# Nanobody substitutions against a Methylophilus DUF2796 protein

The target was a DUF2796 domain-containing protein from Methylophilus.

Target sequence: MRVRFSLFLVLLSVIHPHCHAHESQQALVRLVETDDSLCLAHGGKMVSLQLTEAAMSVDQSPVEVWIDRWFMQVQTADHTRHVLTPEVPETELGCSHSIAGPQHWTLGTIKRLPVAGAPYRKD

Starting nanobody, numbered sequentially along the chain: EVQLVESGGGLVQPGRSLTLSCAASGSISSSDALGWYRQAPGKQRELVAAILESITTYADSVKGRFTISRDNAKNSIYLQMNSLRPEDTALYYCMREALRGGWRYYWGQGTQVTVSS

This is the structural model for those sequences.
Amino acid sequence: MRVRFSLFLVLLSVIHPHCHAHESQQALVRLVETDDSLCLAHGGKMVSLQLTEAAMSVDQSPVEVWIDRWFMQVQTADHTRHVLTPEVPETELGCSHSIAGPQHWTLGTIKRLPVAGAPYRKD
Amino acid sequence: EVQLVESGGGLVQPGRSLTLSCAASGSISSSDALGWYRQAPGKQRELVAAILESITTYADSVKGRFTISRDNAKNSIYLQMNSLRPEDTALYYCMREALRGGWRYYWGQGTQVTVSS
């Protein structure tokens, strides 16, 4: 009894073990808004920078993020460095409404750092 | 802890000017927002003016009459109040919105402004 199976499959590229080496900058971190009683008093929410779940599950190395703060659509001088780790995966940036008006943050450079240099706390 | 101390309040006639000052007991970050609030008898506290870096915000009732400014070297802010009206009578508070070291608000004890003929 001959069974002829036609080779060829369409190759399913299984590159899941390689994805952590070439993740996009947006895939490593995100900005999130959460309720905060101090922020709510001024009509805003707390804005935080977080590691994504994907970033924490694939690679334990720290993620460095540079952040620019914008106040009423004008870029401020506030250009800050943040280092996130699985141990400290989130940092607060501030309220989406300052007492002086609305504000927001934009992500600048995002990169992984060598594991030996990981800080446990942000400045 | 940085404390805020207001000064420059007093009794003035309508149409006159006053300058309020608020001095901080220590260094204020250039990233902090600073502001003036007021509370008249029987009313809720309201924002009068605020400043972050060079950007200013004013309540509609004071636009064109009041000017907020800051002097980072002196850890101080000022409120120039021109063309004062009886409706401007209130206890004026300085306030600091601190960004670094956690999101916090700091208040002064207030200075009284009374506009009366």

All structures and binding effects described here were predicted by computer, and none was measured.

## Arg100Ser

The first mutant shortened the binder's Arg100, a CDR3 residue with no lasting target contact. The calculation was essentially indifferent, so the starting design remained the running best. Serine also stayed clear of the target, which probably explains why losing the charge mattered little.

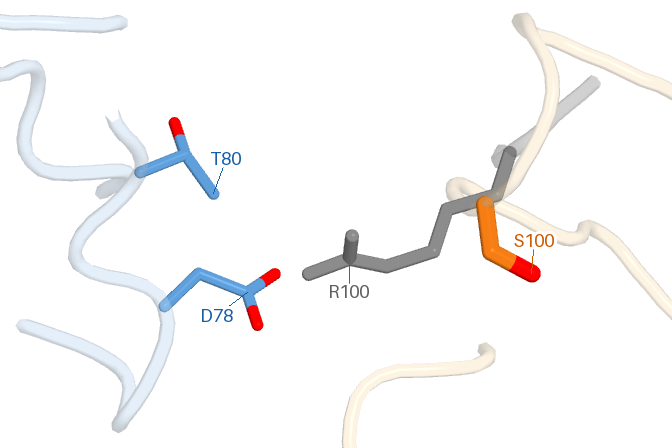
Arg100Ser, with the old side chain in gray, the new one in orange, and target residues Asp78 and Thr80 in blue. Throughout, dashed lines are the polar contacts of just the one model drawn; some don't hold up in repeat predictions, and the text doesn't count them.

## Leu34Asp/Glu97Lys/Leu99Ile

In the binder, Leu34 had no consistent partner. Glu97 lay against target Ser98 and Ile99, hydrogen-bonding to the latter's backbone, and Leu99 rested on target Arg69. Replacing all three was strongly disfavored. No reliable complex emerged. Charge reversal at 97 or a new charge at the normally inward-facing position 34 could have been responsible.

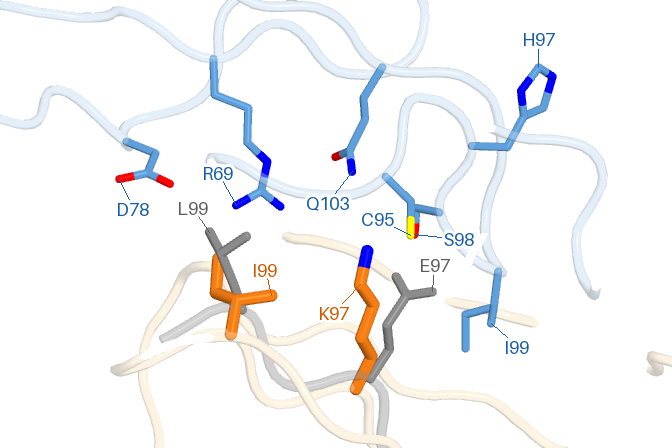
Glu97Lys and Leu99Ile overlaid on the earlier pose, with target Arg69, Ser98 and Ile99.

## Glu53Leu/Arg100Ser

Here Arg100Ser was paired with a substitution at CDR2's Glu53, which touched target Thr76 and Ala77 and hydrogen-bonded to the Ala77 backbone. The calculation favored the pair, making it the running best.

Leu53 settled against target Phe71 and Thr76. Binder Ser31 and Tyr37 gained hydrogen bonds to the target's Ala77 backbone and His42, respectively, while some other contacts lapsed. Since Arg100Ser alone was neutral, leucine probably supplied the benefit by covering an aromatic ring with a nonpolar side chain.

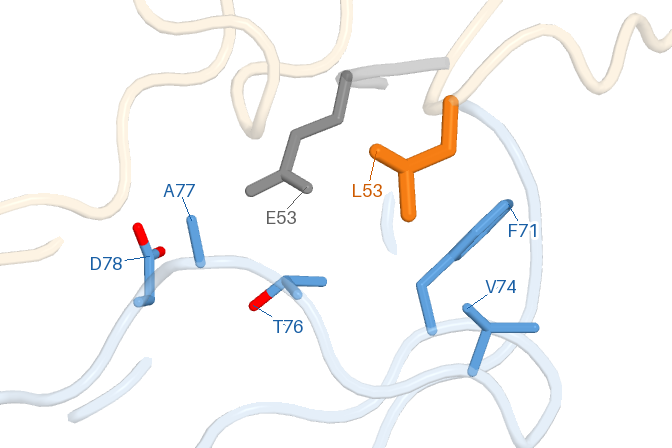
Glu53Leu with target Phe71, Thr76 and Ala77.

## Leu34Tyr/Ser100Lys/Gly101Asn

CDR1's Leu34 now grazed target Ile99, while binder Ser100 and Gly101 had no regular partners. This triple mutant was favored and carried forward. The new residues engaged the target no more than the old, but binder Leu47 reached target Ile99 and binder Leu52 reached target Ala100. The effect may have been indirect, and no single substitution could be credited.

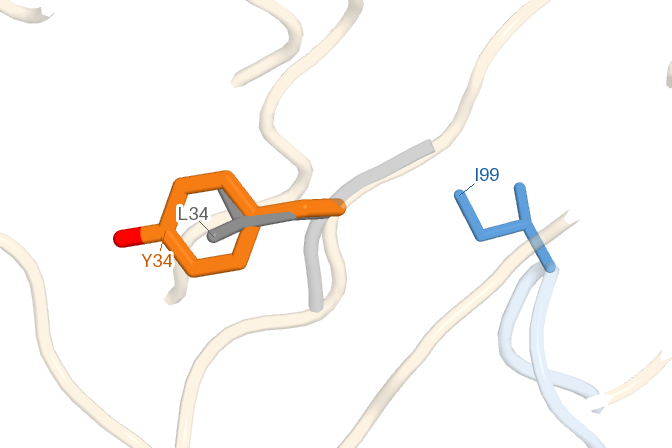
Leu34Tyr with target Ile99.

## Ser31Asp/Glu97Tyr

Binder Ser31 hydrogen-bonded to target Arg69 and Ala77, while Glu97 held target Ser98 and Ile99. The calculation heavily disfavored changing both and gave no dependable placement. A bulky tyrosine may not have fitted where glutamate met the target backbone, though the aspartate may also have contributed.

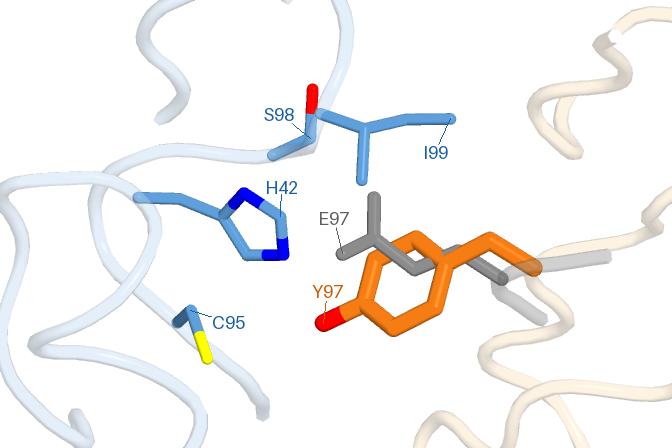
Glu97Tyr with target His42, Ser98 and Ile99.

## Ser31Leu/Ala50Met/Met95Phe

This mutant enlarged three binder residues: the hydrogen-bonding Ser31, Ala50 against target Ile99 and Ala100, and Met95 against that same isoleucine. It was disfavored by a wide margin. The binder's position became uncertain, so crowding around target Ile99 was only a plausible explanation.

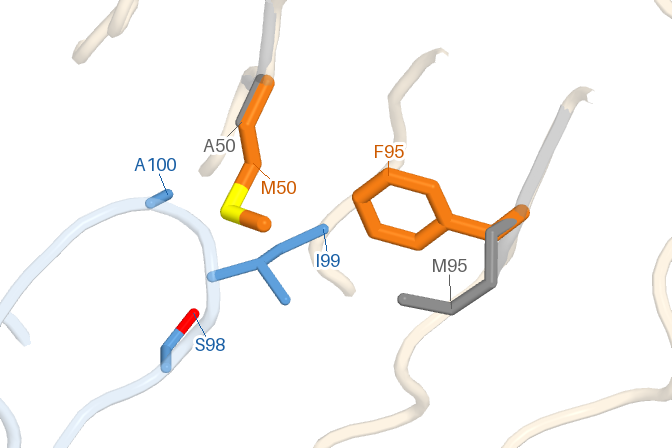
Ala50Met and Met95Phe overlaid on the earlier pose, with target Ser98, Ile99 and Ala100.

## Ala50Lys/Leu53Gln

Two CDR2 residues became polar: Ala50, beside target Ile99 and Ala100, and Leu53, by now against target Phe71 and Val74. The calculation strongly disfavored the result and found no convincing arrangement. Burying a charge and an amide on nonpolar surfaces was probably costly.

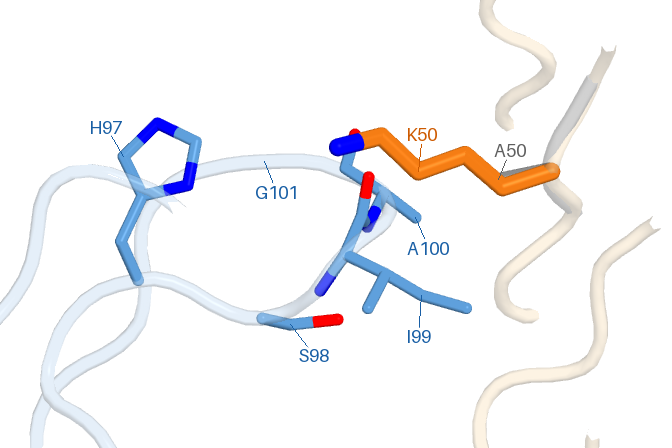
Ala50Lys overlaid on the earlier pose, with target Ile99 and Ala100.

## Leu99Phe

In CDR3, Leu99 leaned on target Arg69. Phenylalanine here was favored by the calculation, and this mutant became the running best. The ring kept target Arg69 and added Gln103, while binder Trp103 gained contacts with target Leu38, Cys39 and Met46. A flat aromatic face likely suited the long arginine and glutamine side chains, perhaps helped by cation–π attraction to the arginine.

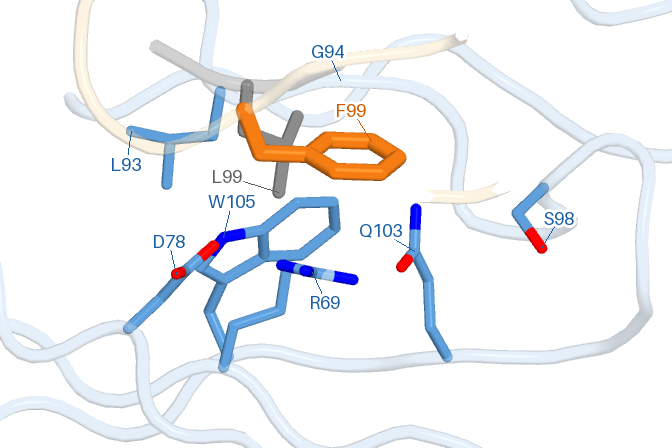
Leu99Phe with target Arg69, Gln103 and Trp105.

## Ala50Ile

Next, binder Ala50 was changed alone, where it met target Ile99 and Ala100. Isoleucine was disfavored. It kept both partners, and CDR3 gained contacts, but binder Leu47 lost target Ile99. The branched side chain may have wedged apart a snug fit.

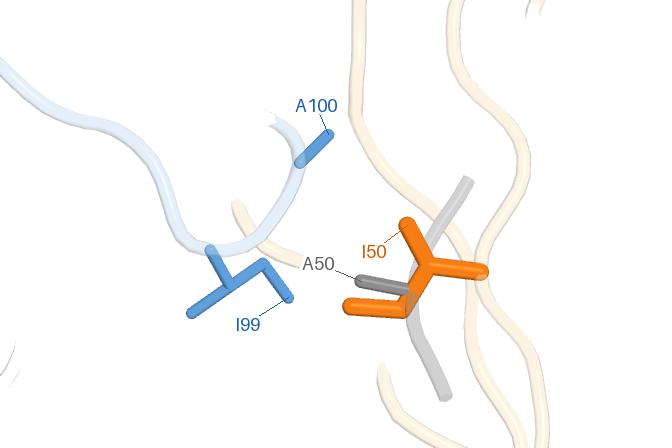
Ala50Ile with target Ile99 and Ala100.

## Leu53Phe/Glu97Asp

Binder Leu53 covered target Phe71 and Val74, while Glu97 reached the backbone of target Ile99. Enlarging one and shortening the other was strongly disfavored. Phe53 still met target Phe71, along with Thr76, but Asp97 lost the backbone hydrogen bond, and binder Ser31 lost its bond to target Ala77. Aspartate was probably too short, although neither substitution was tested alone.

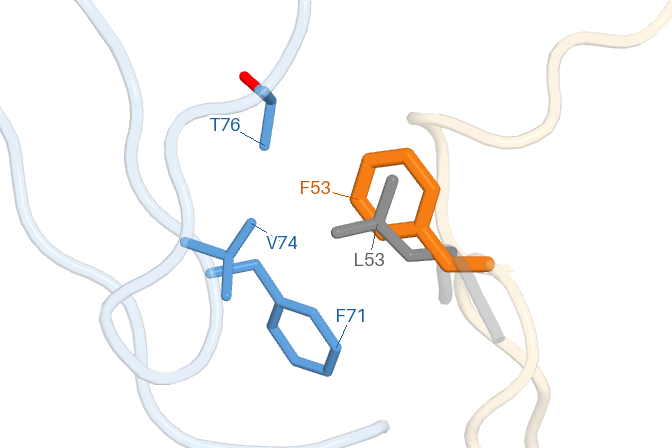
Leu53Phe with target Phe71, Val74 and Thr76.

## Ser31Asp/Ile51Asn

Binder Ser31 bonded to target Arg69 and Ala77, whereas Ile51 only brushed target Ala100. The calculation disfavored this pair. Asp31 kept both hydrogen bonds but brought its negative charge near target Asp78, and Asn51 remained marginal to the interface. Either repulsion or poorer packing within the nanobody could explain the result.

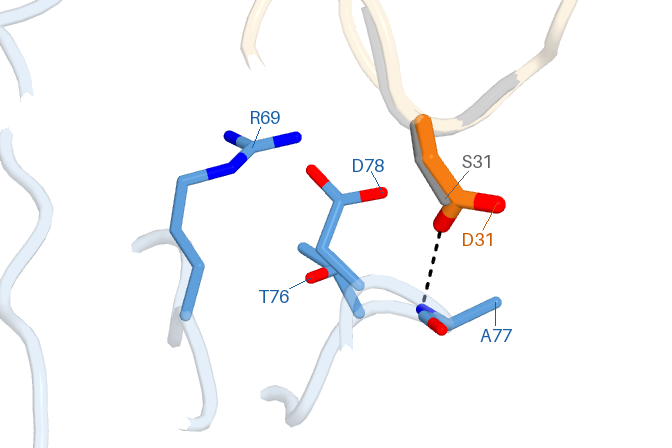
Ser31Asp with target Arg69, Ala77 and Asp78.

## Leu52Val

CDR2's Leu52 spanned target Phe71 and Ala100. Trimming it to valine was disfavored. Both contacts survived, though binder Glu97 slipped off target Ser98. The shorter side chain presumably filled the space less well.

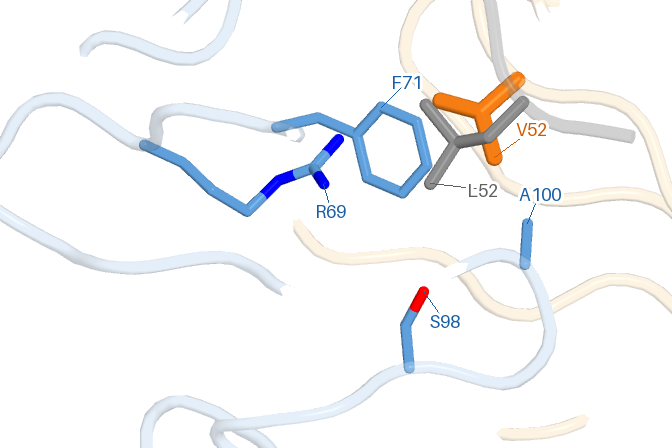
Leu52Val with target Phe71, Ser98 and Ala100.

## Glu97Gln

This substitution neutralized binder Glu97, which touched target Ser98 and bonded to the Ile99 backbone. The calculation disfavored it. Glutamine preserved both interactions, so the local contacts offered no explanation. Farther away, binder Ile55 lost target Met72, and binder Trp103 lost target Cys39 and Leu93, suggesting a subtle shift in seating.

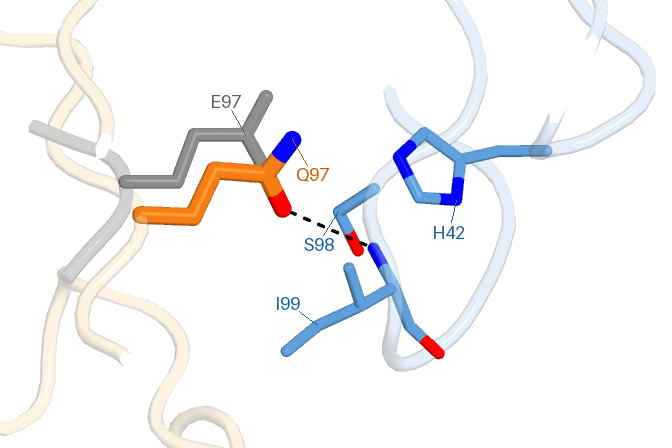
Glu97Gln with target His42, Ser98 and Ile99.

## Gly35Gln/Leu53Ile/Phe99Ser

In the binder, Gly35 skimmed target Ile99, Leu53 met target Phe71 and Val74, and Phe99 lay on target Arg69 and Gln103. The triple mutant was heavily disfavored and could not be placed reliably. Losing the ring and adding bulk at 35 were both possible causes.

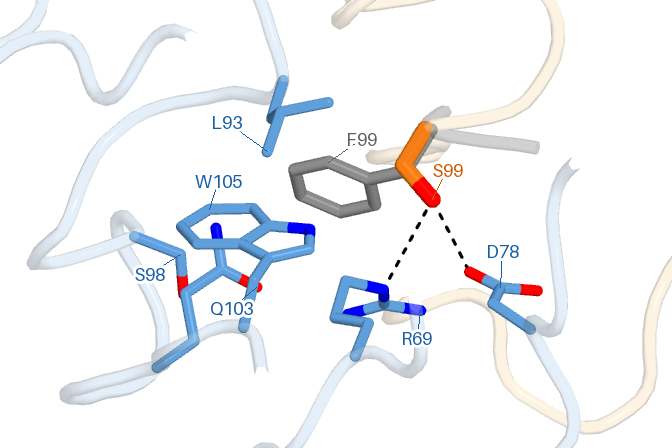
Phe99Ser with target Arg69 and Gln103.

## Tyr34Val/Tyr105Met

These binder tyrosines made only glancing contacts, Tyr34 with target Ile99 and Tyr105 with target Leu38, His42 and Cys95. Replacing them was disfavored. Val34 still grazed the target, but Met105 fell away. Binder Leu47 and Trp103 lost target Ile99 and Leu93, respectively, so one or both tyrosines may have supported other interface residues.

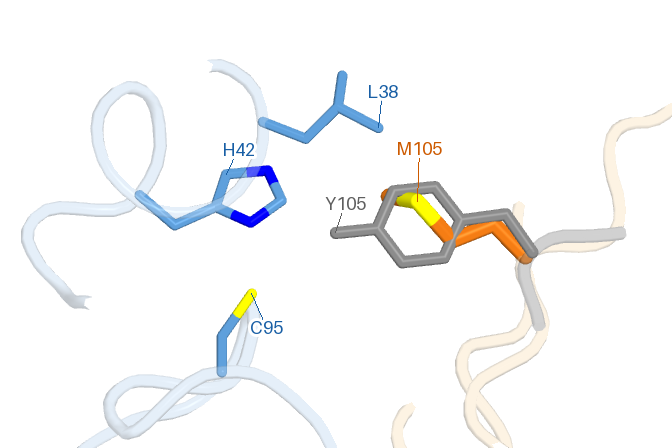
Tyr105Met with target Leu38, His42 and Cys95.

## Ala33Ile/Ala50Trp

Both binder alanines nestled against target Ile99, and Ala50 also met target Ala100. The calculation strongly disfavored enlarging them. The nanobody adopted a different pose, with Ile33 on target Phe71 and Trp50 on target Phe71, Met72 and Val74. The original arrangement probably lacked room for them.

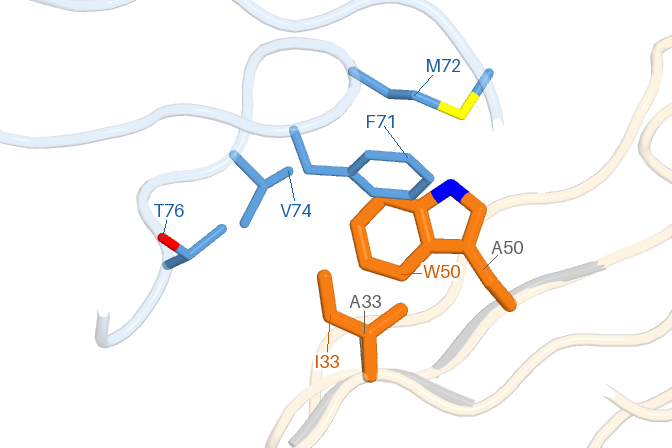
Ala50Trp and Ala33Ile, with the earlier binder overlaid on the mutant's pose, beside target Phe71, Met72 and Val74.

## What the predictions favored

The overall best was the Leu99Phe mutant, which carried Leu34Tyr/Glu53Leu/Leu99Phe/Arg100Lys/Gly101Asn and was strongly favored over the start.

Its sequence: EVQLVESGGGLVQPGRSLTLSCAASGSISSSDAYGWYRQAPGKQRELVAAILLSITTYADSVKGRFTISRDNAKNSIYLQMNSLRPEDTALYYCMREAFKNGWRYYWGQGTQVTVSS

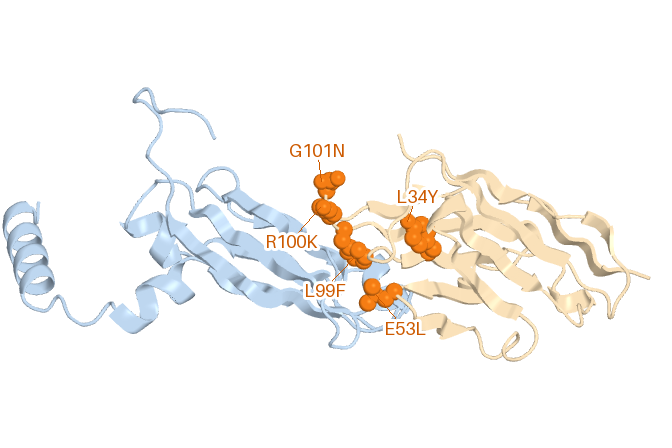
The whole final complex, with the target pale blue, the binder pale orange, and side chains differing from the start as orange spheres.

The predictions favored nonpolar cover for two target residues. Binder Leu52, Leu53 and Ile55 gathered around target Phe71, while binder Ala33, Leu47, Ala50 and Met95 surrounded target Ile99. In CDR3, the preferred design placed an aromatic ring at 99 against target Arg69 and Gln103, and spread Trp103 over the target patch around Leu38 and Cys95. Binder Ser31 and Glu97 supplied hydrogen bonds, with glutamate preferred even to glutamine.

The calculations argued against enlarging binder position 50, shortening 52 or replacing Glu97. More tentatively, because those substitutions came in combinations, they also argued against a polar residue at 53 and a negative charge at 31, close to the target's Asp78.